The target is a hemerythrin domain-containing protein from Chitinophagaceae: MKRDEAIAPLSREHHSTLILAQLLKLHAPVYNGLPASVADKITYAREQFNSTIQHHFQQEENMLELTKGINTEMDTLAGEIKNEHRQLTALFNSLDTAADPEKTMDTLANMLQDHIRKEERVLFPLLQQHCTEDQLQQVHKLLH

The starting binder is a nanobody, numbered sequentially along its chain: EVQLVESGGGLVQAGGSLRLSCVASGITLSGNIMAWYRQPPGNERDWVATIMGEGTIYADSVKGRFTVSRDNAKNTLYLQMNSLEPEDTATYYCWDFQKDIWGQGTLVTVSS

Computed backbone of the complex, before any changes:
């Protein structure tokens, strides 16, 4: 179904992040316009984290704080999302020093993909279903 | 020099199907990252689907209903749209990642 305009900016950012996830998978093919070597992939992933993904996580956590207390299911899911942000951030930060960088990149890729799918398939629909108009307006103001 | 030209839009009833084409000139689509976006009336442009290498990625709103593909011999990107809903009404654009260029768009109107 259609993504509510209040949260649509977060969904738009997921596209570039899913491209990154595909790039980092073990045995990923060479993609035109994306880095091919392990070293260049690490540089690219850190650039994407620093330029976009870190802020994206913060915006999502700000949104989750605005919508806290609607019901127990959503608050539990919000806790899971925040915890995954911490784990993903640690993985991004460890890429330079990983003993097995290809395995670390693959772990990050799968976790990132699963995280985004959880947001798109579970979190965002629940927010759209249960947020009041006032809450959605507050989220709109936060994200726009 | 580099152009993307969409076609195949039109008026279709809900539940119907439509196939969009995006013909590229001045670039080779093989191996490129290409995407479809759509802009509903009065709204911003939203991502629909991406093809990269042999893989495809879809926005959840269209997954299971839309299929992106390409024909490298014809240098053409396709979007097969099935089970169309009035919410799918939009101008559809193809986009090339490497050059960051857009086509002119093709209008799809889904009537109830």

The site combined a helical surface of the target (Arg12, His15, Leu18, Ile19, Gln22, Arg121) with a loop running from Tyr31 to Leu34. The binder's Tyr37, Trp47 and Thr50 hydrogen-bonded to target His15, while its Glu44 and Asp46 formed salt bridges with target Arg12, and its Asp60 with target Arg121. CDR1 and CDR3 met the loop.

All structures and outcomes here were computed, and none was tested in the laboratory. Each design was made from and compared with the reference, the best sequence up to that point.

## Design 1

Ile33→Lys/Ile57→Leu changed a CDR1 residue that packed on target Leu34 and a CDR2 residue that lay against target Leu18 and Gln22. Predicted binding was greatly reduced, and no reliable pose emerged. Leucine resembles isoleucine, so the likelier cause was lysine's charge at a hydrophobic contact.

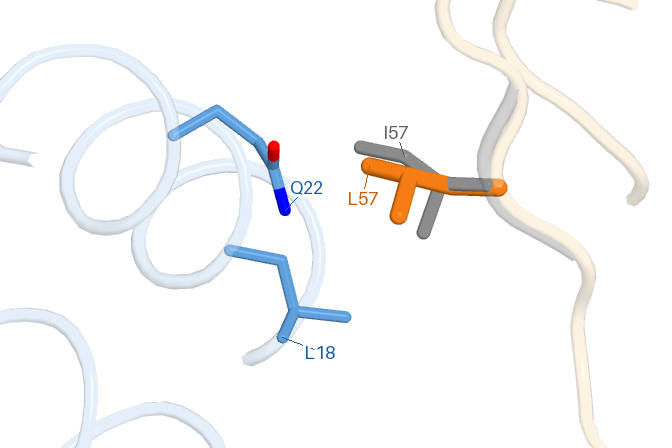
Ile57→Leu overlaid on the reference pose near target Leu18 and Gln22, with the old side chain gray, the new one orange and target residues blue. Only one of the repeated predictions is pictured each time, with dashes for its possible hydrogen bonds; the discussion ignores those that don't recur across predictions.

## Design 2

Ala35→Arg/Thr50→Ser altered two neighbors of target His15: Ala35 in CDR1 grazed it, and Thr50 in CDR2 hydrogen-bonded to it. The design was predicted to bind far worse and could not be placed with confidence. Serine keeps a hydroxyl, whereas arginine probably needed much more room than alanine had occupied.

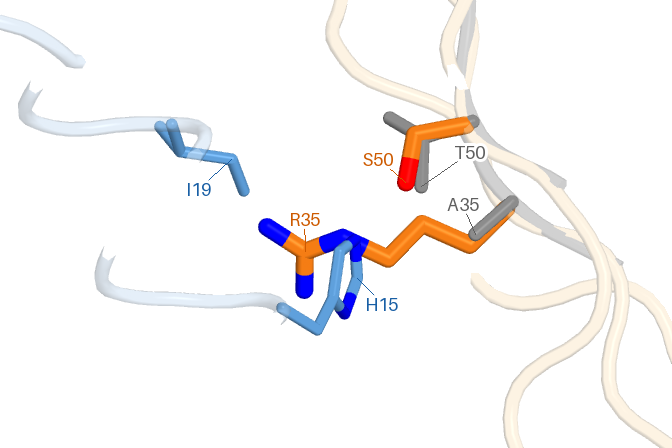
Ala35→Arg/Thr50→Ser overlaid on the reference pose, with target His15 and Ile19.

## Design 3

Ile33→Val/Gln98→Val shortened the residue on target Leu34 and replaced a CDR3 glutamine that packed on target Asn32 and hydrogen-bonded to its backbone. Predicted binding improved, and this became the reference.

Val33 now packed on target Tyr31, and Val98 on target Gly33 and Leu34. The binder's Ser30 gained a backbone hydrogen bond with target Asn32, and its Trp95 settled against target His15. The two compact side chains may have let the loops fit more closely, though their contributions could not be separated.

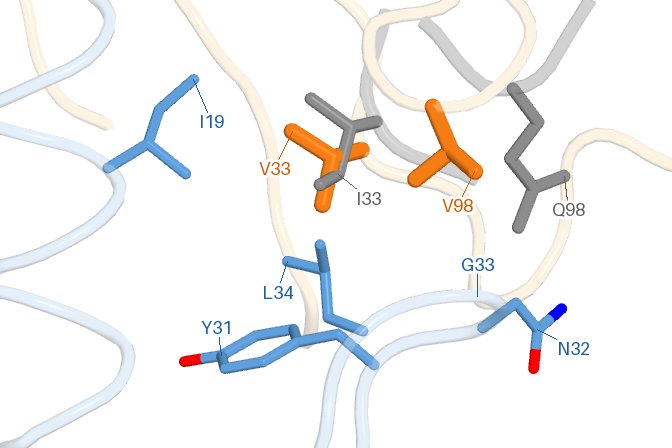
Ile33→Val/Gln98→Val with target Ile19 and the Tyr31 to Leu34 loop.

## Design 4

Ala35→Thr/Thr50→Arg replaced the alanine that brushed target His15 and the threonine hydrogen-bonded to it. Predicted binding fell sharply, leaving no dependable pose. Both swaps added bulk, and arginine in particular may have crowded the histidine.

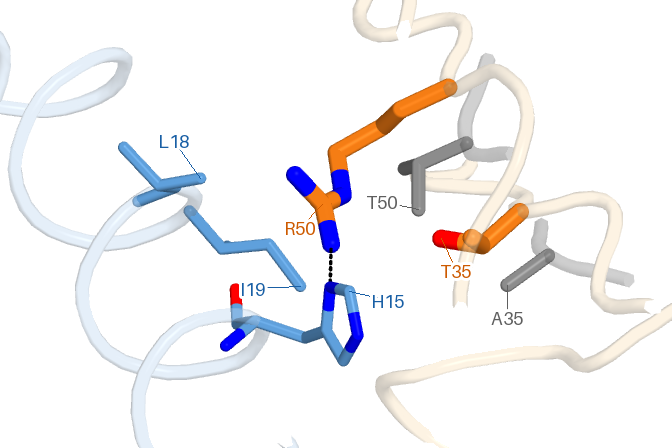
Ala35→Thr/Thr50→Arg with target His15, Leu18 and Ile19.

## Design 5

In Asn32→Val/Trp95→Ser, the binder's Asn32 (CDR1) had hydrogen-bonded to the target's own Asn32, and Trp95 (CDR3) had packed on target His15. The pair was predicted to bind much worse. Val32 only skimmed the asparagine, Ser95 made no lasting contact, and the binder's Phe97 left target Leu34. Losing either the amide or the large ring could have loosened the interface.

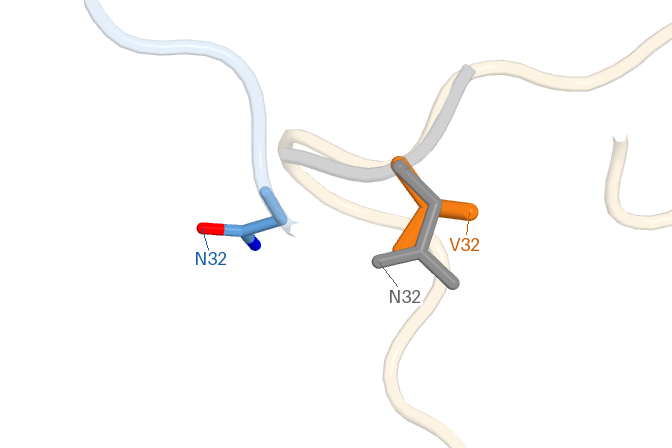
Asn32→Val beside target Asn32.

## Design 6

Val33→Met/Met52→Phe enlarged two residues touching target Tyr31; Met52, in CDR2, also packed on target Ile19 and Gln22. Predicted binding was severely reduced, with no trustworthy pose. A rigid ring may not follow this surface as flexible methionine does, and the longer residue at 33 may have competed for the same space.

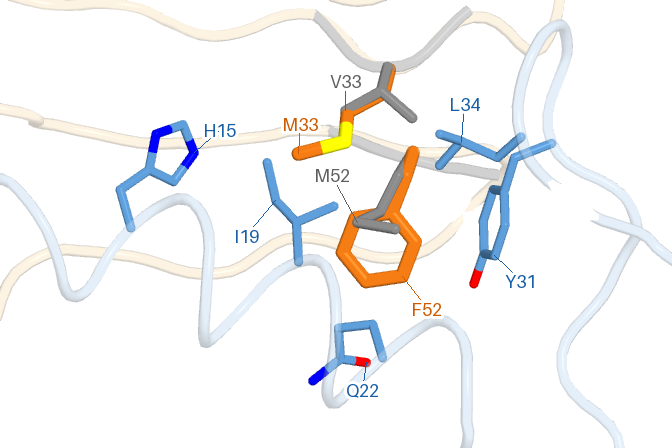
Val33→Met/Met52→Phe overlaid on the reference pose, with target His15, Ile19, Gln22, Tyr31 and Leu34.

## Design 7

Val33→Trp/Ala35→His put rings in place of the valine on target Tyr31 and the alanine at the edge of target His15. This design was predicted to bind far worse, and its placement was uncertain. Crowding seemed plausible, since every design that enlarged either position had fared poorly.

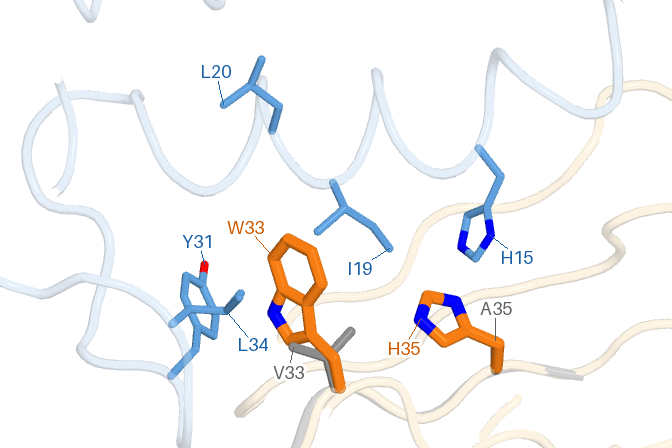
Val33→Trp/Ala35→His overlaid on the reference pose, with target His15, Ile19, Leu20, Tyr31 and Leu34.

## Design 8

Thr50→Ser/Phe97→Tyr trimmed a hydrogen-bond partner of target His15 and added a hydroxyl to the CDR3 ring packed on target Ile19 and Leu34. Predicted binding was reduced.

Ser50 kept its hydrogen bond. Tyr97 stayed on target Leu34 and hydrogen-bonded to target Tyr44, but left Ile19. The new bond may not have repaid the lost packing or the missing threonine methyl group.

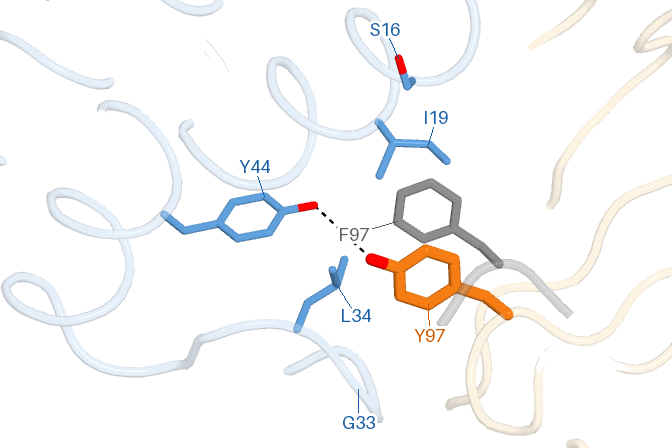
Phe97→Tyr with target Ser16, Ile19, Gly33, Leu34 and Tyr44.

## Design 9

Thr50→Asn/Met52→Leu changed the hydroxyl bonded to target His15 and the methionine spanning target Ile19, Gln22 and Tyr31. Predicted binding dropped steeply, and no convincing pose was found. Branched leucine may have lacked methionine's reach, although the amide at 50 could also have fitted badly.

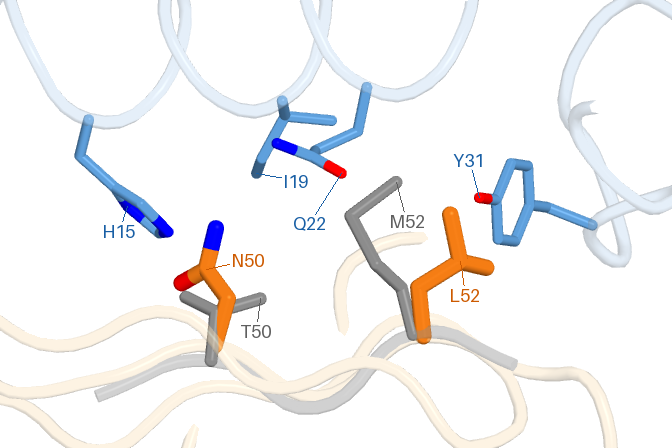
Thr50→Asn/Met52→Leu overlaid on the reference pose, with target His15, Ile19, Gln22 and Tyr31.

## Design 10

Gly55→Thr/Phe97→Lys changed a CDR2 glycine with no regular target contact and the phenylalanine on target Ile19 and Leu34. The design was predicted to bind better and took over as the reference.

Thr55 lightly touched target Gln22, and Lys97 packed on target Leu34, presumably through its hydrocarbon stem. Val98 shifted from target Gly33 to Asn32, while the binder's Val33 and Trp95 lost their packing on target Tyr31 and His15. These contacts did not explain the gain.

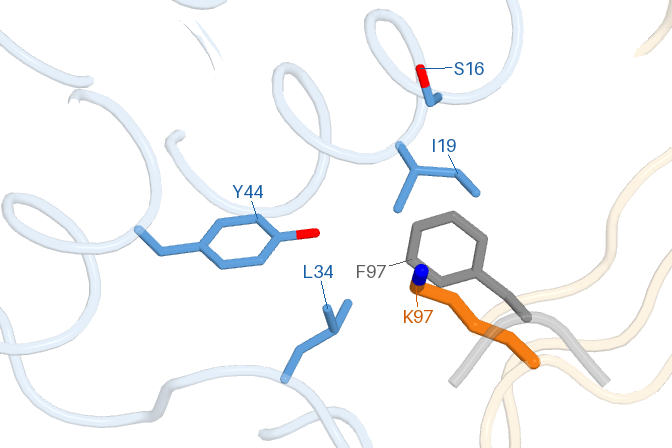
Phe97→Lys with target Ser16, Ile19, Leu34 and Tyr44.

## Design 11

Gly53→Ser/Ile57→Pro altered two CDR2 residues with only faint contacts, Gly53 with target Tyr31 and Ile57 with target Leu18 and Gln22. Predicted binding was much reduced, without a credible pose. Removing glycine and adding proline both restrict the backbone, which may have distorted the loop carrying the binder's Met52.

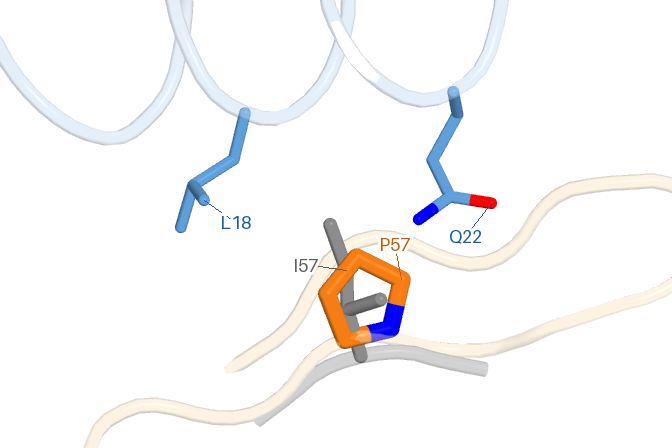
Ile57→Pro overlaid on the reference pose, with target Leu18 and Gln22.

## Design 12

Thr50→Leu/Ile57→Leu removed the hydroxyl bonded to target His15 and reshaped the residue grazing target Leu18 and Gln22. Predicted binding was essentially unchanged, so the reference stayed.

Leu50 and the binder's Val33 packed on target Ile19, and Leu57 on target Gln22, but the binder's Trp47 lost its hydrogen bond to His15. New packing apparently offset two lost hydrogen bonds, so a hydroxyl at 50 was not indispensable.

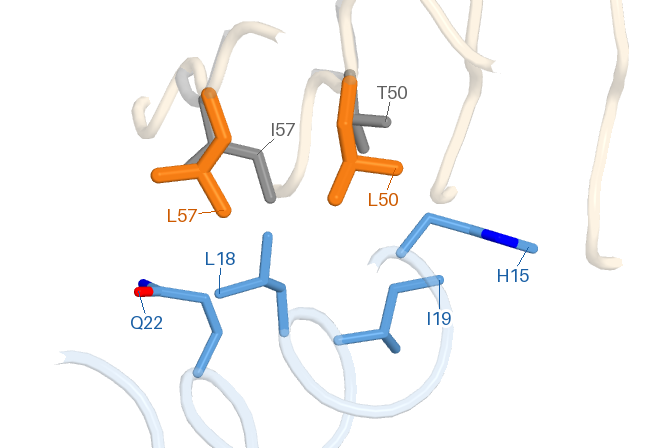
Thr50→Leu/Ile57→Leu with target His15, Leu18, Ile19 and Gln22.

## Design 13

Asn32→Ser/Val98→Asn changed two partners of target Asn32, the first hydrogen-bonded to it and the second packed on it. The design was predicted to bind worse. Ser32 hardly reached the asparagine and Asn98 moved to target Gly33, although the binder's Lys97 picked up target Ile19. A looser hold on target Asn32 probably accounted for the decline.

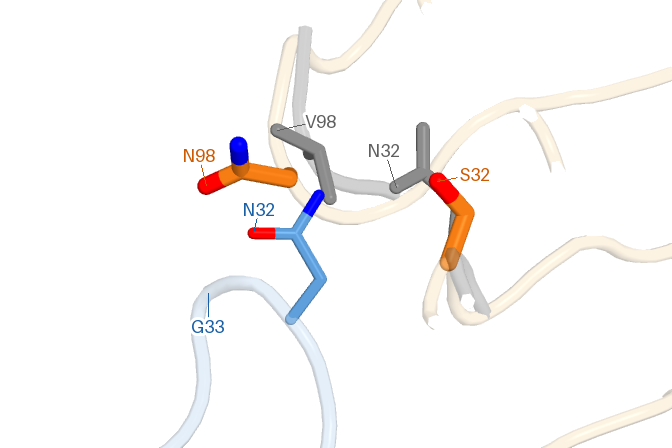
Asn32→Ser/Val98→Asn with target Asn32 and Gly33.

## Design 14

Ser30→Ile/Ile57→Leu replaced a CDR1 serine that shared a backbone hydrogen bond with target Asn32, and the isoleucine skimming target Leu18 and Gln22. Predicted binding was improved, making this the new reference.

Ile30 kept the backbone bond, Leu57 packed on target Gln22, and the binder's Lys97 gained target Ile19. As in design 12, leucine seemed to reach Gln22 well, here with the bonds to target His15 intact. Neither swap was tested alone.

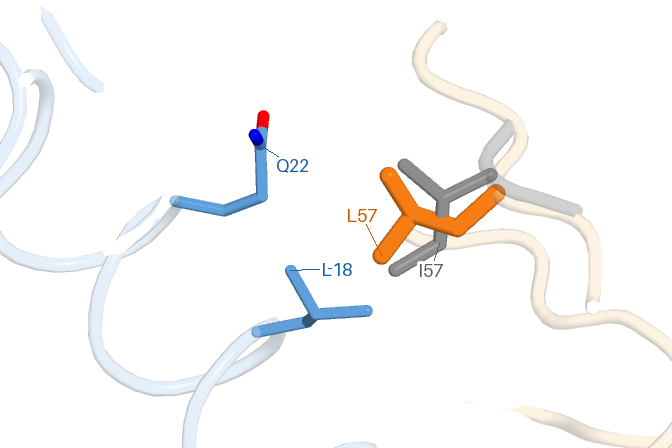
Ile57→Leu with target Leu18 and Gln22.

## Design 15

Asn32→Asp/Leu57→Ile charged the residue hydrogen-bonded to target Asn32 and reverted the leucine on target Gln22. A large reduction in predicted binding followed.

Asp32 kept the hydrogen bond, Ile57 packed on target Leu18 and Gln22, and Val98 gained target Gly33. However, the binder's Gly31 lost its backbone-to-backbone bond with target Asn32, and Lys97 left target Leu34. Since earlier references had carried Ile57, the new charge was the likelier cause, perhaps by unsettling CDR1.

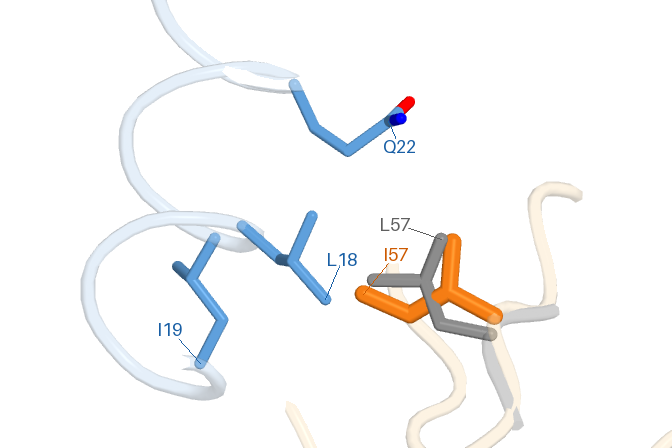
Leu57→Ile with target Leu18, Ile19 and Gln22.

## Design 16

Met52→Ile/Lys97→Phe changed the methionine on target Ile19, Gln22 and Tyr31 and the lysine on target Ile19 and Leu34. The combination was predicted to bind far worse and had no well-defined pose. Phe97 had been tolerated earlier, so suspicion fell on isoleucine, which, like leucine and phenylalanine, lacks methionine's slender, flexible chain.

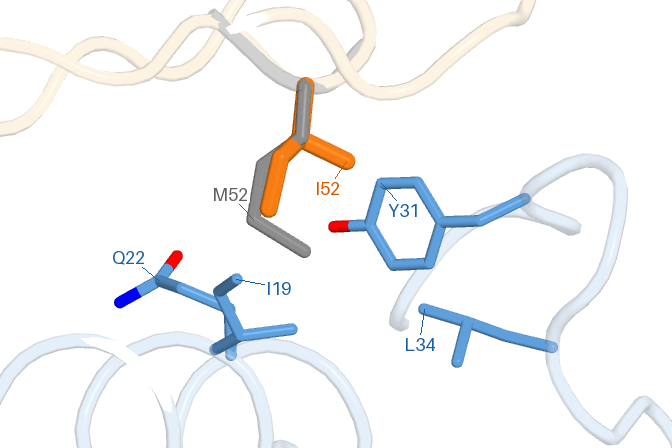
Met52→Ile overlaid on the reference pose, with target Ile19, Gln22, Tyr31 and Leu34.

## Design 17

Thr55→Asn/Leu57→Ala replaced two CDR2 neighbors of target Gln22, one brushing it and one packed on it. Predicted binding declined greatly, and the pose was unresolved. Alanine was probably too short to cover this patch, though asparagine might also have altered the loop's turn.

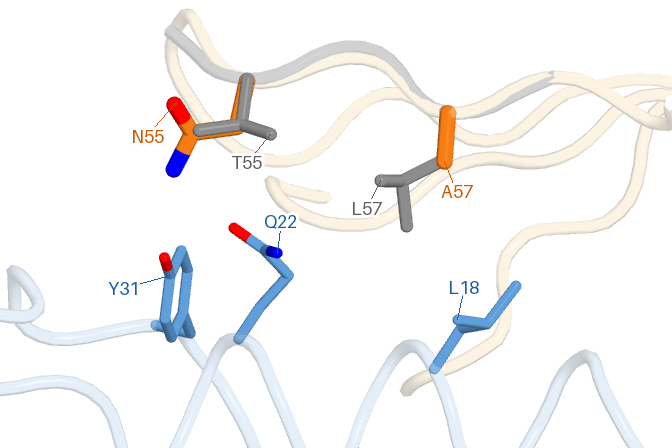
Thr55→Asn/Leu57→Ala overlaid on the reference pose, with target Leu18, Gln22 and Tyr31.

## Design 18

Gly31→Arg/Thr50→Gly changed the CDR1 glycine whose backbone bonded to that of target Asn32, and the threonine bonded to target His15. The design was predicted to bind much worse.

Arg31 preserved the backbone bond, but Gly50 made no stable contact. The binder's Trp47 lost its hydrogen bond to target His15 and its packing on target Leu18, and Lys97 left target Ile19, although Val33 gained target Leu34. Losses clustered on the helix, suggesting that the gap at 50 mattered more.

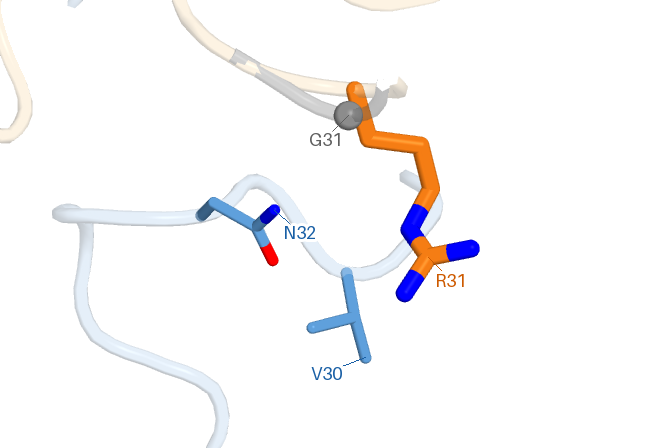
Gly31→Arg with target Val30 and Asn32.

## What the predictions favor

Design 14 was the best overall, predicted to bind far better than the start and with a confidently modelled interface. It carried Ser30→Ile/Ile33→Val/Gly55→Thr/Ile57→Leu/Phe97→Lys/Gln98→Val.

Its sequence: EVQLVESGGGLVQAGGSLRLSCVASGITLIGNVMAWYRQPPGNERDWVATIMGETTLYADSVKGRFTVSRDNAKNTLYLQMNSLEPEDTATYYCWDKVKDIWGQGTLVTVSS

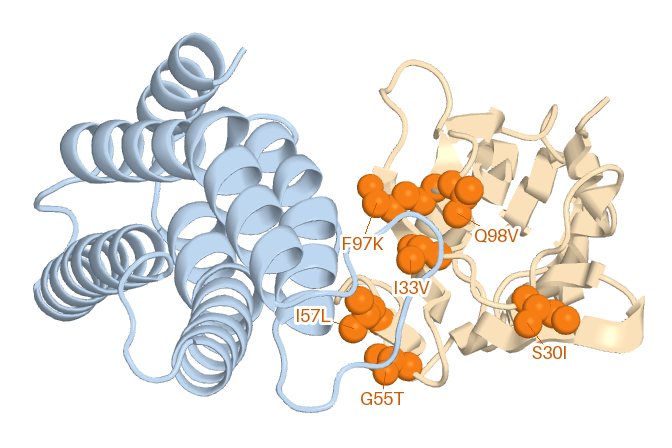
The final complex, with the target pale blue, the binder pale orange and side chains that differ from the start as orange spheres.

On the target's helices, the predictions favor surrounding His15 with the binder's Tyr37, Trp47 and Thr50, and meeting Arg12 and Arg121 with Asp46 and Asp60. Of these, only position 50 was varied: threonine served well, and leucine broke even alongside Leu57. Target Ile19, Gln22 and Tyr31 appear to want a flexible methionine at binder position 52, with leucine at 57 also covering Gln22.

On the target's loop, they favor backbone hydrogen bonds from binder positions 30 and 31, a neutral amide at 32 and a compact valine at 98, all meeting target Asn32. Lysine at 97 can span target Ile19 and Leu34 without a ring.

They argue against long or bulky residues at binder positions 33 and 35, replacing Asn32 or Met52, stripping side chains from 50, 57 or 95, and proline in CDR2. Because swaps always came in pairs, each preference remains an inference.